# Shaping a minibinder against XisI

The starting design is an 87-residue minibinder that rests a loop and its fourth helix against the target, the XisI protein from an Anaerolineae bacterium.

Target sequence: MNDTPQLIHIVQYEVDDYAKGTTFGGITYPISDAERQTYSVIIVPDVPRKYKAGVVVVARVLNDKVIIDEDITDRPLWEELVRAGIPREQIILAYAGEKAPEPPES

Starting binder sequence: GKAAAKELAELLQKNNFFPYGYMPGVEEFLELVEEKYPDFFKKLMKVASNPNATEEEKVKVRKEMRKILDENEKEAREIYERSKALQ

Folding the sequences together gives this model.
């Protein structure tokens, strides 16, 4: 079982990989909120006034779980996380209807 | 045709189905896809319009579209550049 700092490092590294390289028709950006342990990649089209920006992947680390909230790729993030050493049972595919833990109430 | 390609493009954008569905020329490229890959075009429309499509079904369609884009890279680039210049 990966401890939380290692889990965060793996998730951020693998998510950021979706923003590497050139993309056809837009620019991808890694967008992170480390305070909330939220890591994402967005795409901004070259002509944004006509086309909406989009979400590519979104992952959160909460306790010992990775919650994937969105993945519209042809290379599922959960497979990359498993390959990187995160057990499948620590990954929650919220975008696919798996039940995610509720965030702490404030 | 143009009507079907426009409908599919709007559906893909509305549902955030592809990372690259937000680019100039997508309607014209989908016309090419309908002409050259009619069975895939129908499959894509069916999956994209189904709110209960499984993630596995979506990934398979995304992979096939990637392959089609790779096979038609030159035409896709020409359509994109022409459409971008008209924006």
């Amino acid at each position: 079982m990966n401890d939380t700092p290692q889990l965060i490092h793996i998730v951020q590294y693998e998510v950021d990989d979706y923003a590497k390289g050139t993309t056809f028709g837009g620019i991808t950006y890694p967008i992170s909120d480390a305070e909330r342990q939220t890591y994402s990649v967005i795409i901004v089209p070259d002509v944004p006034r006509k086309y909406k920006a989009g979400v590519v992947v979104v992952a959160r680390v909460l306790n010992d779980k990775v919650i994937i909230d969105e993945d519209i790729t042809d290379r599922p993030l959960w497979e990359e996380l498993v390959r990187a050493g995160i057990p499948r049972e620590q990954i929650i595919l919220a975008y696919a209807g798996e039940k995610a833990p509720e965030p702490p109430e404030s | 045709g143009k009507a079907a390609a426009k409908e599919l493009a709007e559906l893909l954008q509305k549902n955030n189905f592809f990372p690259y569905g937000y680019m100039p020329g997508v309607e014209e490229f989908l016309e090419l896809v309908e002409e050259k890959y009619p069975d895939f075009f129908k499959k894509l429309m069916k999956v994209a319009s189904n709110p209960n499509a499984t993630e596995e079904e979506k990934v398979k369609v995304r992979k096939e579209m990637r392959k089609i884009l790779d096979e038609n890279e030159k035409e896709a680039r020409e359509i994109y550049e022409r459409s971008k210049a008209l924006q």

In the binder's loop, Asn16 hydrogen-bonds to the backbone of target Val55, Pro19 lies against target Val56 and Ile72, and Tyr22 meets target Pro45. Helix 4 runs from target Tyr95, past target Ile72 and Asp74, to target Phe24 and Asp46.

Every structure and outcome here is computed by a prediction model, and none is measured in an experiment. Each step makes a change to the running best, which at first is the starting design.

## The loop and the middle of helix 4

What happens when Y20E puts an acid into the binder's loop?

Predicted binding is greatly reduced. Binder Tyr20 only grazes target Phe24, yet with glutamate the binder can no longer be placed reliably. That light contact does not explain the loss, though the ring may help shape the loop.

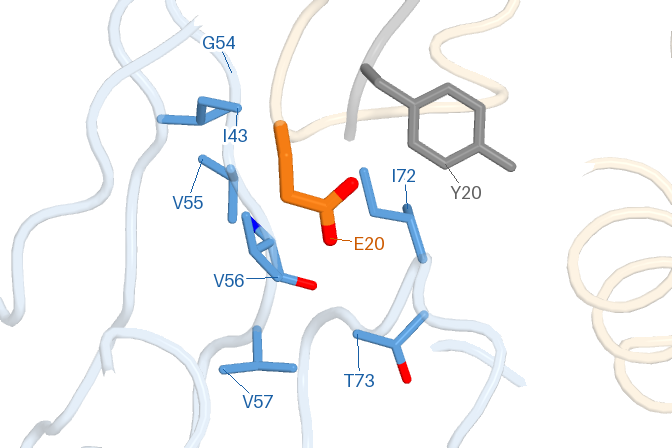
Y20E laid onto the earlier design's pose, with the old side chain gray, the new one orange and target residues, including Ile43, Val55 and Ile72, blue. Dashes in these pictures mark polar contacts in a single prediction; a bond that most other predictions lack is treated as absent in the text.

How does the charge reversal K63D in helix 4 fare?

It comes out far behind in the prediction. Binder Lys63 lies against target Asp74 and hydrogen-bonds to its backbone, while the variant has no dependable placement. Aspartate cannot donate that bond, and its charge probably repels the target's acid.

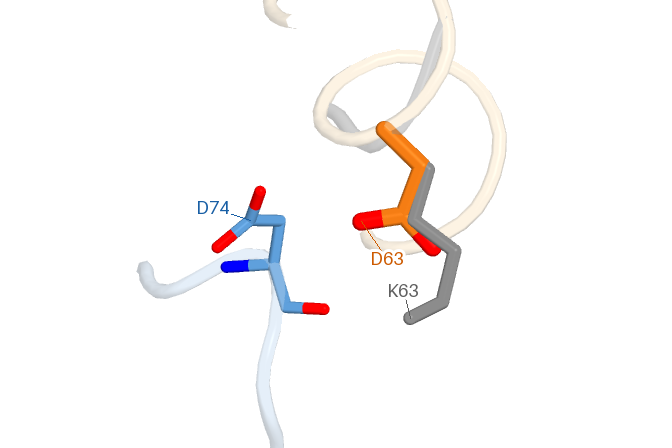
K63D laid onto the earlier design's pose, beside target Asp74.

What does R62M do at the neighbouring position?

It sharply reduces predicted binding. Binder Arg62 hydrogen-bonds to the backbone of target Ile72 and stretches along target Ile72, Thr73 and Asp74. With methionine, where the binder sits becomes uncertain, which suggests that a long nonpolar chain cannot replace arginine's charged, bond-donating tip.

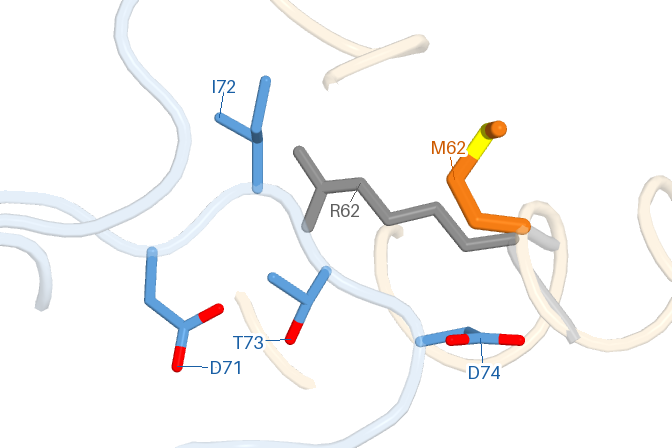
R62M laid onto the earlier design's pose, with target Asp71 through Asp74.

Back in the loop, what comes of Y22Q?

Predicted binding is about unchanged, and the starting design remains the running best. Binder Tyr22 rests on target Pro45, whereas glutamine leans on target Tyr51. One contact may simply make up for the other.

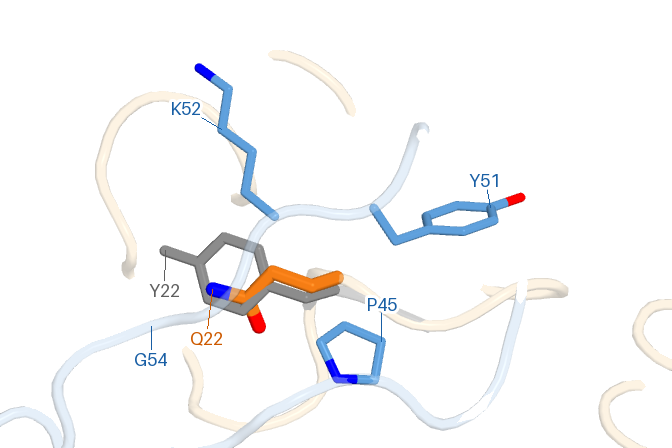
Y22Q among target Pro45, Tyr51, Lys52 and Gly54.

What if V59A shortens a side chain on helix 4?

The variant falls far behind in the prediction. Binder Val59 makes a nonpolar contact with the ring of target Pro76, but alanine keeps no consistent hold on the target. Binder Lys63 also loses its bond to the backbone of target Asp74, so valine may help seat this part of the helix.

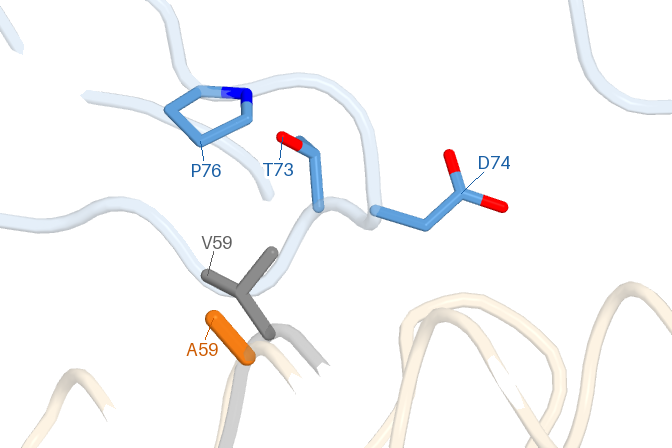
V59A near target Thr73, Asp74 and Pro76.

How does Y22H, a different ring in the loop, compare?

It leaves predicted binding essentially unchanged and is not kept. Histidine lies against target Lys52 in place of target Pro45. As with glutamine, a fairly large polar side chain seems able to find another partner nearby.

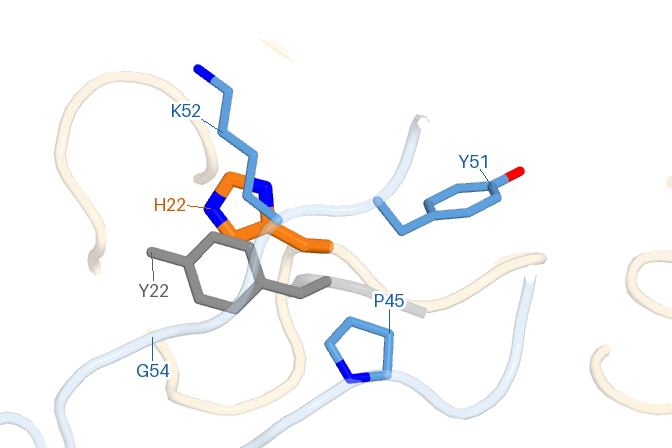
Y22H with target Pro45, Tyr51, Lys52 and Gly54.

What follows from E55S, early in helix 4?

Predicted binding is reduced by a wide margin. Binder Glu55 spans target Tyr95 and Ala96, while serine reaches only the tyrosine. The bond from binder Lys63 to the backbone of target Asp74 disappears, as does the salt bridge from binder Lys84 to target Asp46. Such distant losses suggest that the whole helix sits differently.

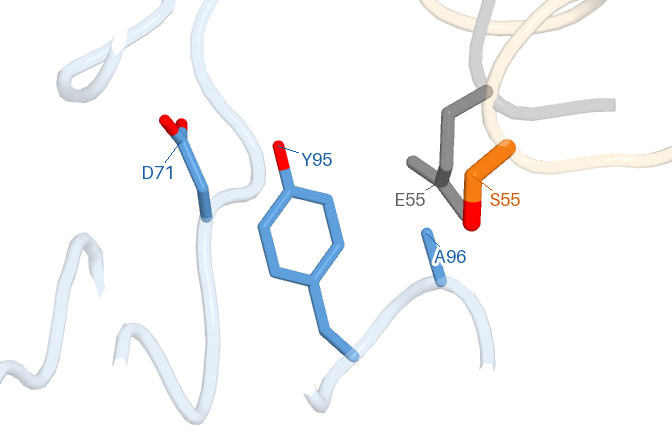
E55S beside target Asp71, Tyr95 and Ala96.

## Along the binder's loop

What is the effect of G21A, which adds a methyl group to the loop?

Predicted binding is improved, and this variant becomes the running best. Neither glycine nor alanine here holds a lasting contact with the target. Elsewhere, binder Tyr22 gains a contact with target Gly54, and binder Lys84 with target Val47. Alanine allows fewer backbone shapes than glycine, so it may steady the loop in one that fits.

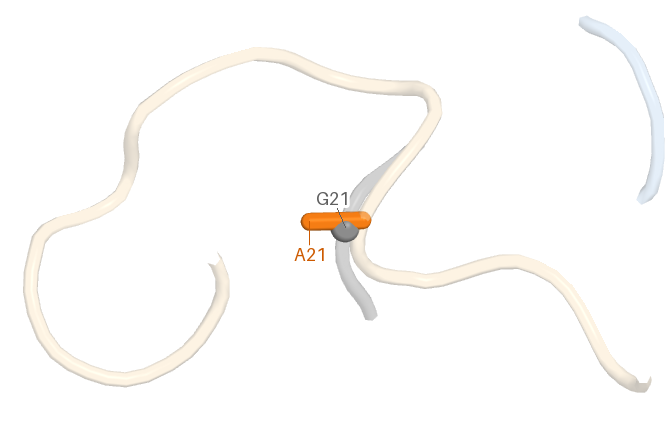
G21A, with no target residue close enough to be drawn.

With binder Ala21 in place, where does F17L land?

It comes out behind the running best in the prediction. Phenylalanine and leucine both just brush target Ile72, so the contacts do not account for the difference. The ring may fill space within the binder that leucine cannot.

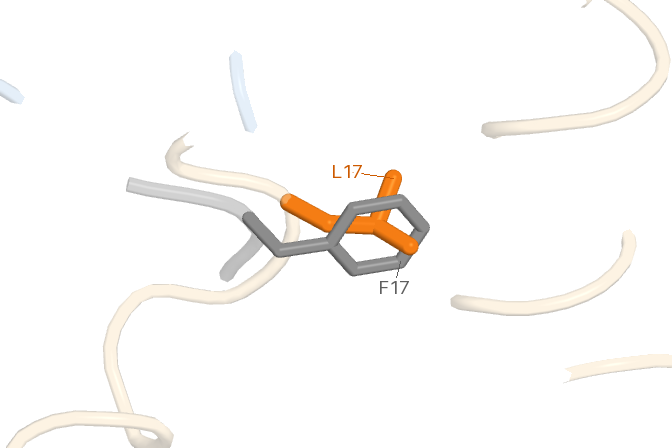
F17L, with no target residue near enough to show.

And F17Y, which adds a hydroxyl to the same ring?

Predicted binding is strongly reduced. Tyrosine still skims target Ile72, but contacts vanish between binder Asn16 and target Ile72, binder Tyr22 and target Gly54, and binder Lys84 and target Val47. Together with F17L, this suggests that the loop's shape depends on both the size and the nonpolar character of binder Phe17.

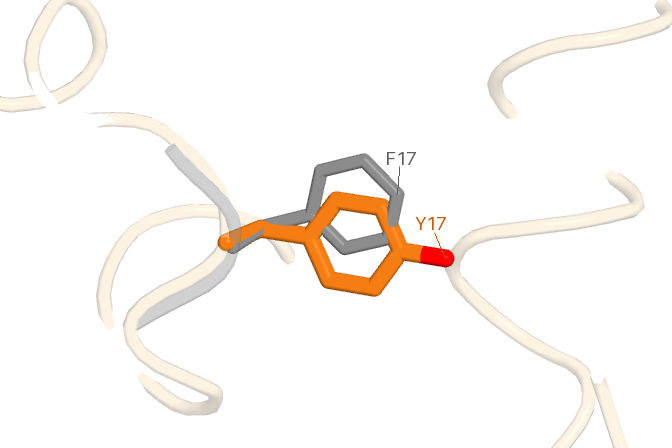
F17Y, with no target residue within drawing distance.

How does M23L, one nonpolar side chain for another, turn out?

This change reduces predicted binding. Binder Met23 rests against target Phe24, whereas leucine meets target Gly25, and binder Tyr22 loses touch with target Pro45. Methionine's flexible, unbranched chain probably follows this surface better than branched leucine does.

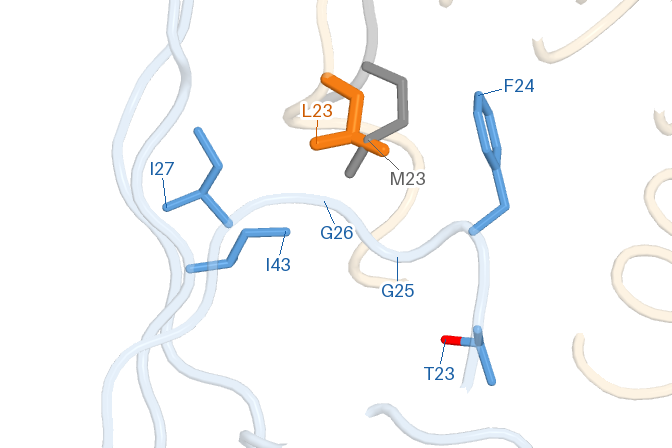
M23L beside target Thr23 through Ile27 and Ile43.

## The contact face of helix 4

What happens when R62K exchanges one positive residue for another?

The design ends up far behind in the prediction. Lysine keeps the bond to the backbone of target Ile72 and still touches target Ile72 and Asp74, but misses target Thr73. Binder Tyr22 also parts from target Gly54, and binder Lys84 from target Val47. Read with R62M, this points to arginine's broad, flat guanidinium group, beyond charge or length alone.

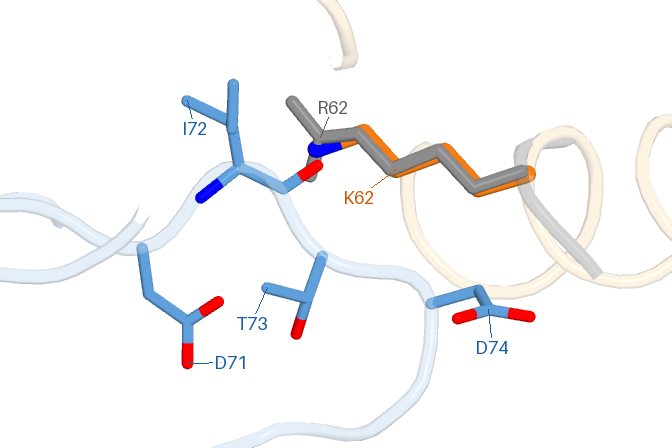
R62K with target Asp71, Ile72, Thr73 and Asp74.

Farther along the helix, what does R77V bring?

Predicted binding is much reduced. Both arginine and valine lie against target Phe24, so the contacts leave the result unexplained. Valine is shorter and less comfortable in a helix, and either property could matter.

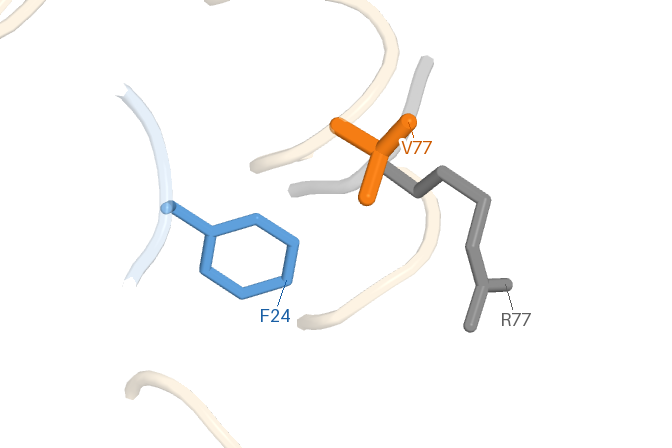
R77V next to target Phe24.

How does V59F, with a bulky ring in place of valine, perform?

It trails the running best by a long way in the prediction. Phenylalanine keeps valine's contact with target Pro76 and adds target Asp71, Thr73 and Tyr95. However, binder Lys63 loses both its packing and its hydrogen bond with target Asp74. Alanine costs that same bond, so valine seems to set a spacing that larger and smaller side chains both disturb.

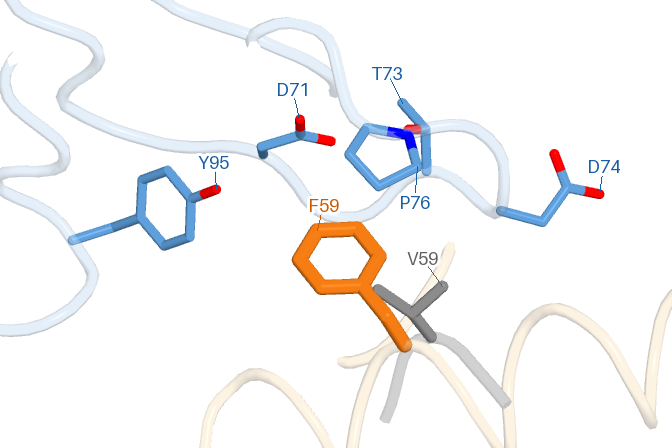
V59F among target Asp71, Thr73, Asp74, Pro76 and Tyr95.

What results from R66T, midway along the helix?

There is a large reduction in predicted binding. Binder Arg66 lies against target Asp74 and forms a salt bridge with it, while threonine offers only a hydrogen bond. A short neutral side chain apparently cannot substitute for the pairing of opposite charges.

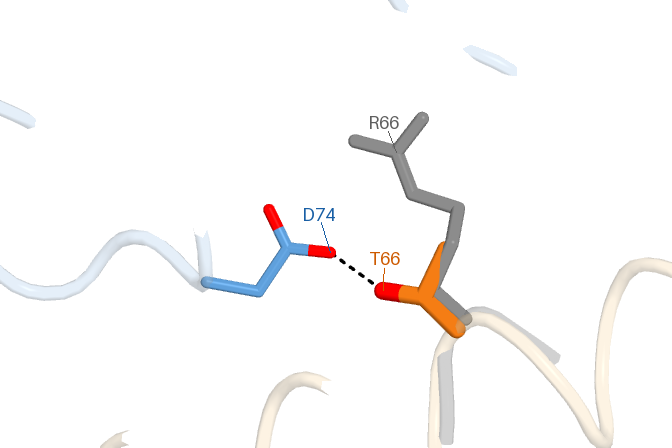
R66T beside target Asp74.

## Around target Ile72 and Tyr51

What does F18M do in the binder's loop?

It comes out ahead in the prediction and joins G21A in the running best. Phenylalanine and methionine each make only glancing contact with target Ile72, so the contacts give no clear reason. The more pliable side chain may let the loop settle more comfortably.

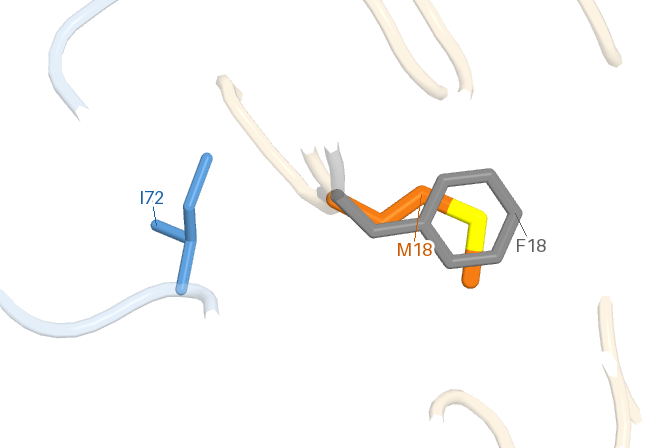
F18M near target Ile72.

How does R62K fare now that the binder carries Met18?

Predicted binding is again greatly reduced. As before, lysine keeps the backbone bond to target Ile72 but gives up arginine's contact with target Thr73. A new contact between binder Met23 and target Gly26 does not compensate, so the preference for arginine holds with either loop.

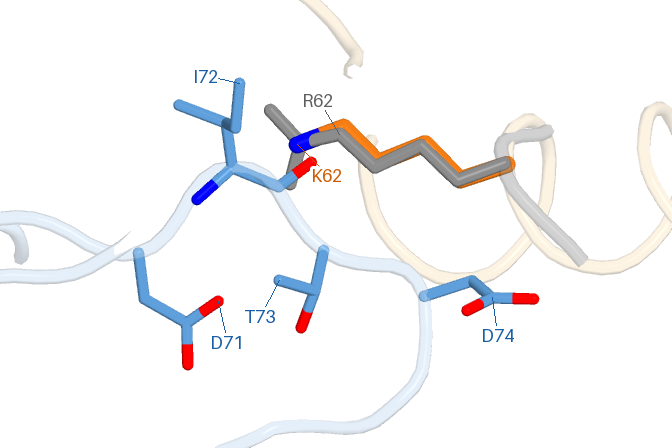
R62K in the Met18 binder, with target Asp71 through Asp74.

What if Y22A trims a loop tyrosine to a methyl group?

The variant comes out behind in the prediction. In the running best, binder Tyr22 nestles among target Ile43, Pro45, Lys52, Ala53 and Gly54, while alanine scarcely reaches target Gly25, Pro45 and Tyr51. The site seems to need some bulk, which glutamine and histidine supply, although those steps use the starting loop.

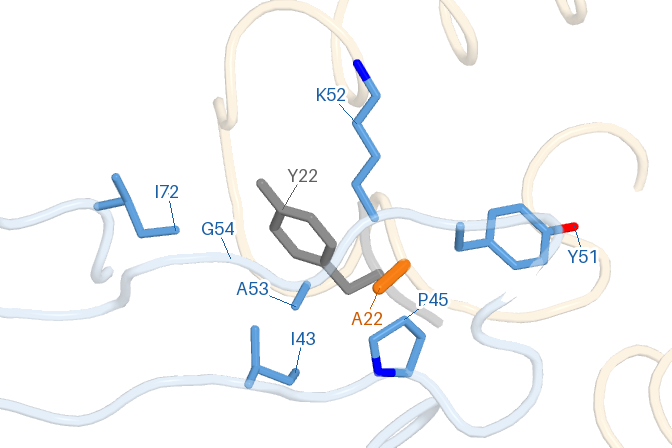
Y22A amid target Ile43, Pro45 and Tyr51 through Gly54.

What comes of Q13L, in helix 1?

Predicted binding is roughly unchanged, so the running best keeps glutamine. Binder Gln13 only skirts target Tyr51 and Lys52. Leucine settles against target Tyr51, and binder Met23 gains a contact with target Gly25, but this extra packing appears to add little.

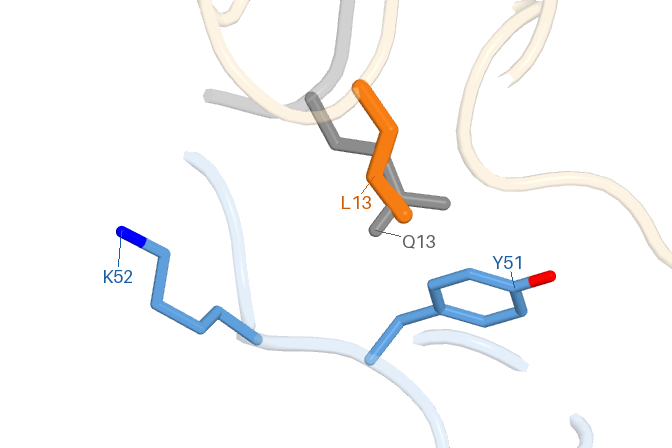
Q13L beside target Tyr51 and Lys52.

## The interface as a whole

The overall best design is G21A/F18M, whose predicted binding is greatly improved over the start, with a confidently modelled interface.

Final binder sequence: GKAAAKELAELLQKNNFMPYAYMPGVEEFLELVEEKYPDFFKKLMKVASNPNATEEEKVKVRKEMRKILDENEKEAREIYERSKALQ

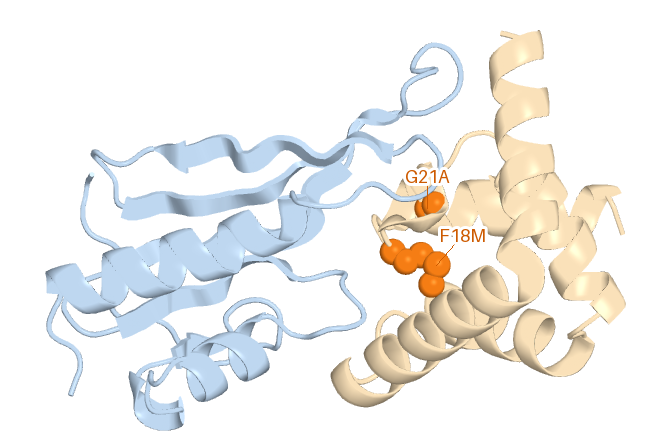
The final complex, with the target pale blue, the binder pale orange and the changed binder side chains, Met18 and Ala21, as orange spheres.

The predictions favor long, positive side chains facing the target loop from Ile72 to Asp74. Binder Arg62 and Lys63 bond to its backbone, and binder Arg66 pairs with its acid. Beside them, mid-sized binder Val59 suits target Pro76, and binder Glu55 reaches target Tyr95 and Ala96. At the helix's other end, binder Arg77 is preferred to valine against target Phe24. Binder Tyr80 and Lys84 bond to target Asp46, though no step changes them.

In the binder's loop, the predictions favor Phe17, flexible Met18 and Ala21, all with little or no target contact. They also favor binder Tyr20, which in the final design touches target Thr23 and hydrogen-bonds to target Asp74, a sizeable side chain at binder position 22, and unbranched binder Met23 against target Phe24.

They argue against acids at binder positions 20 and 63, short side chains at 55, 66 and 77, alanine or phenylalanine at 59, and even lysine at 62. Added contact alone brings no predicted gain: the favored design leaves helix 4 intact and adjusts residues that probably shape the loop.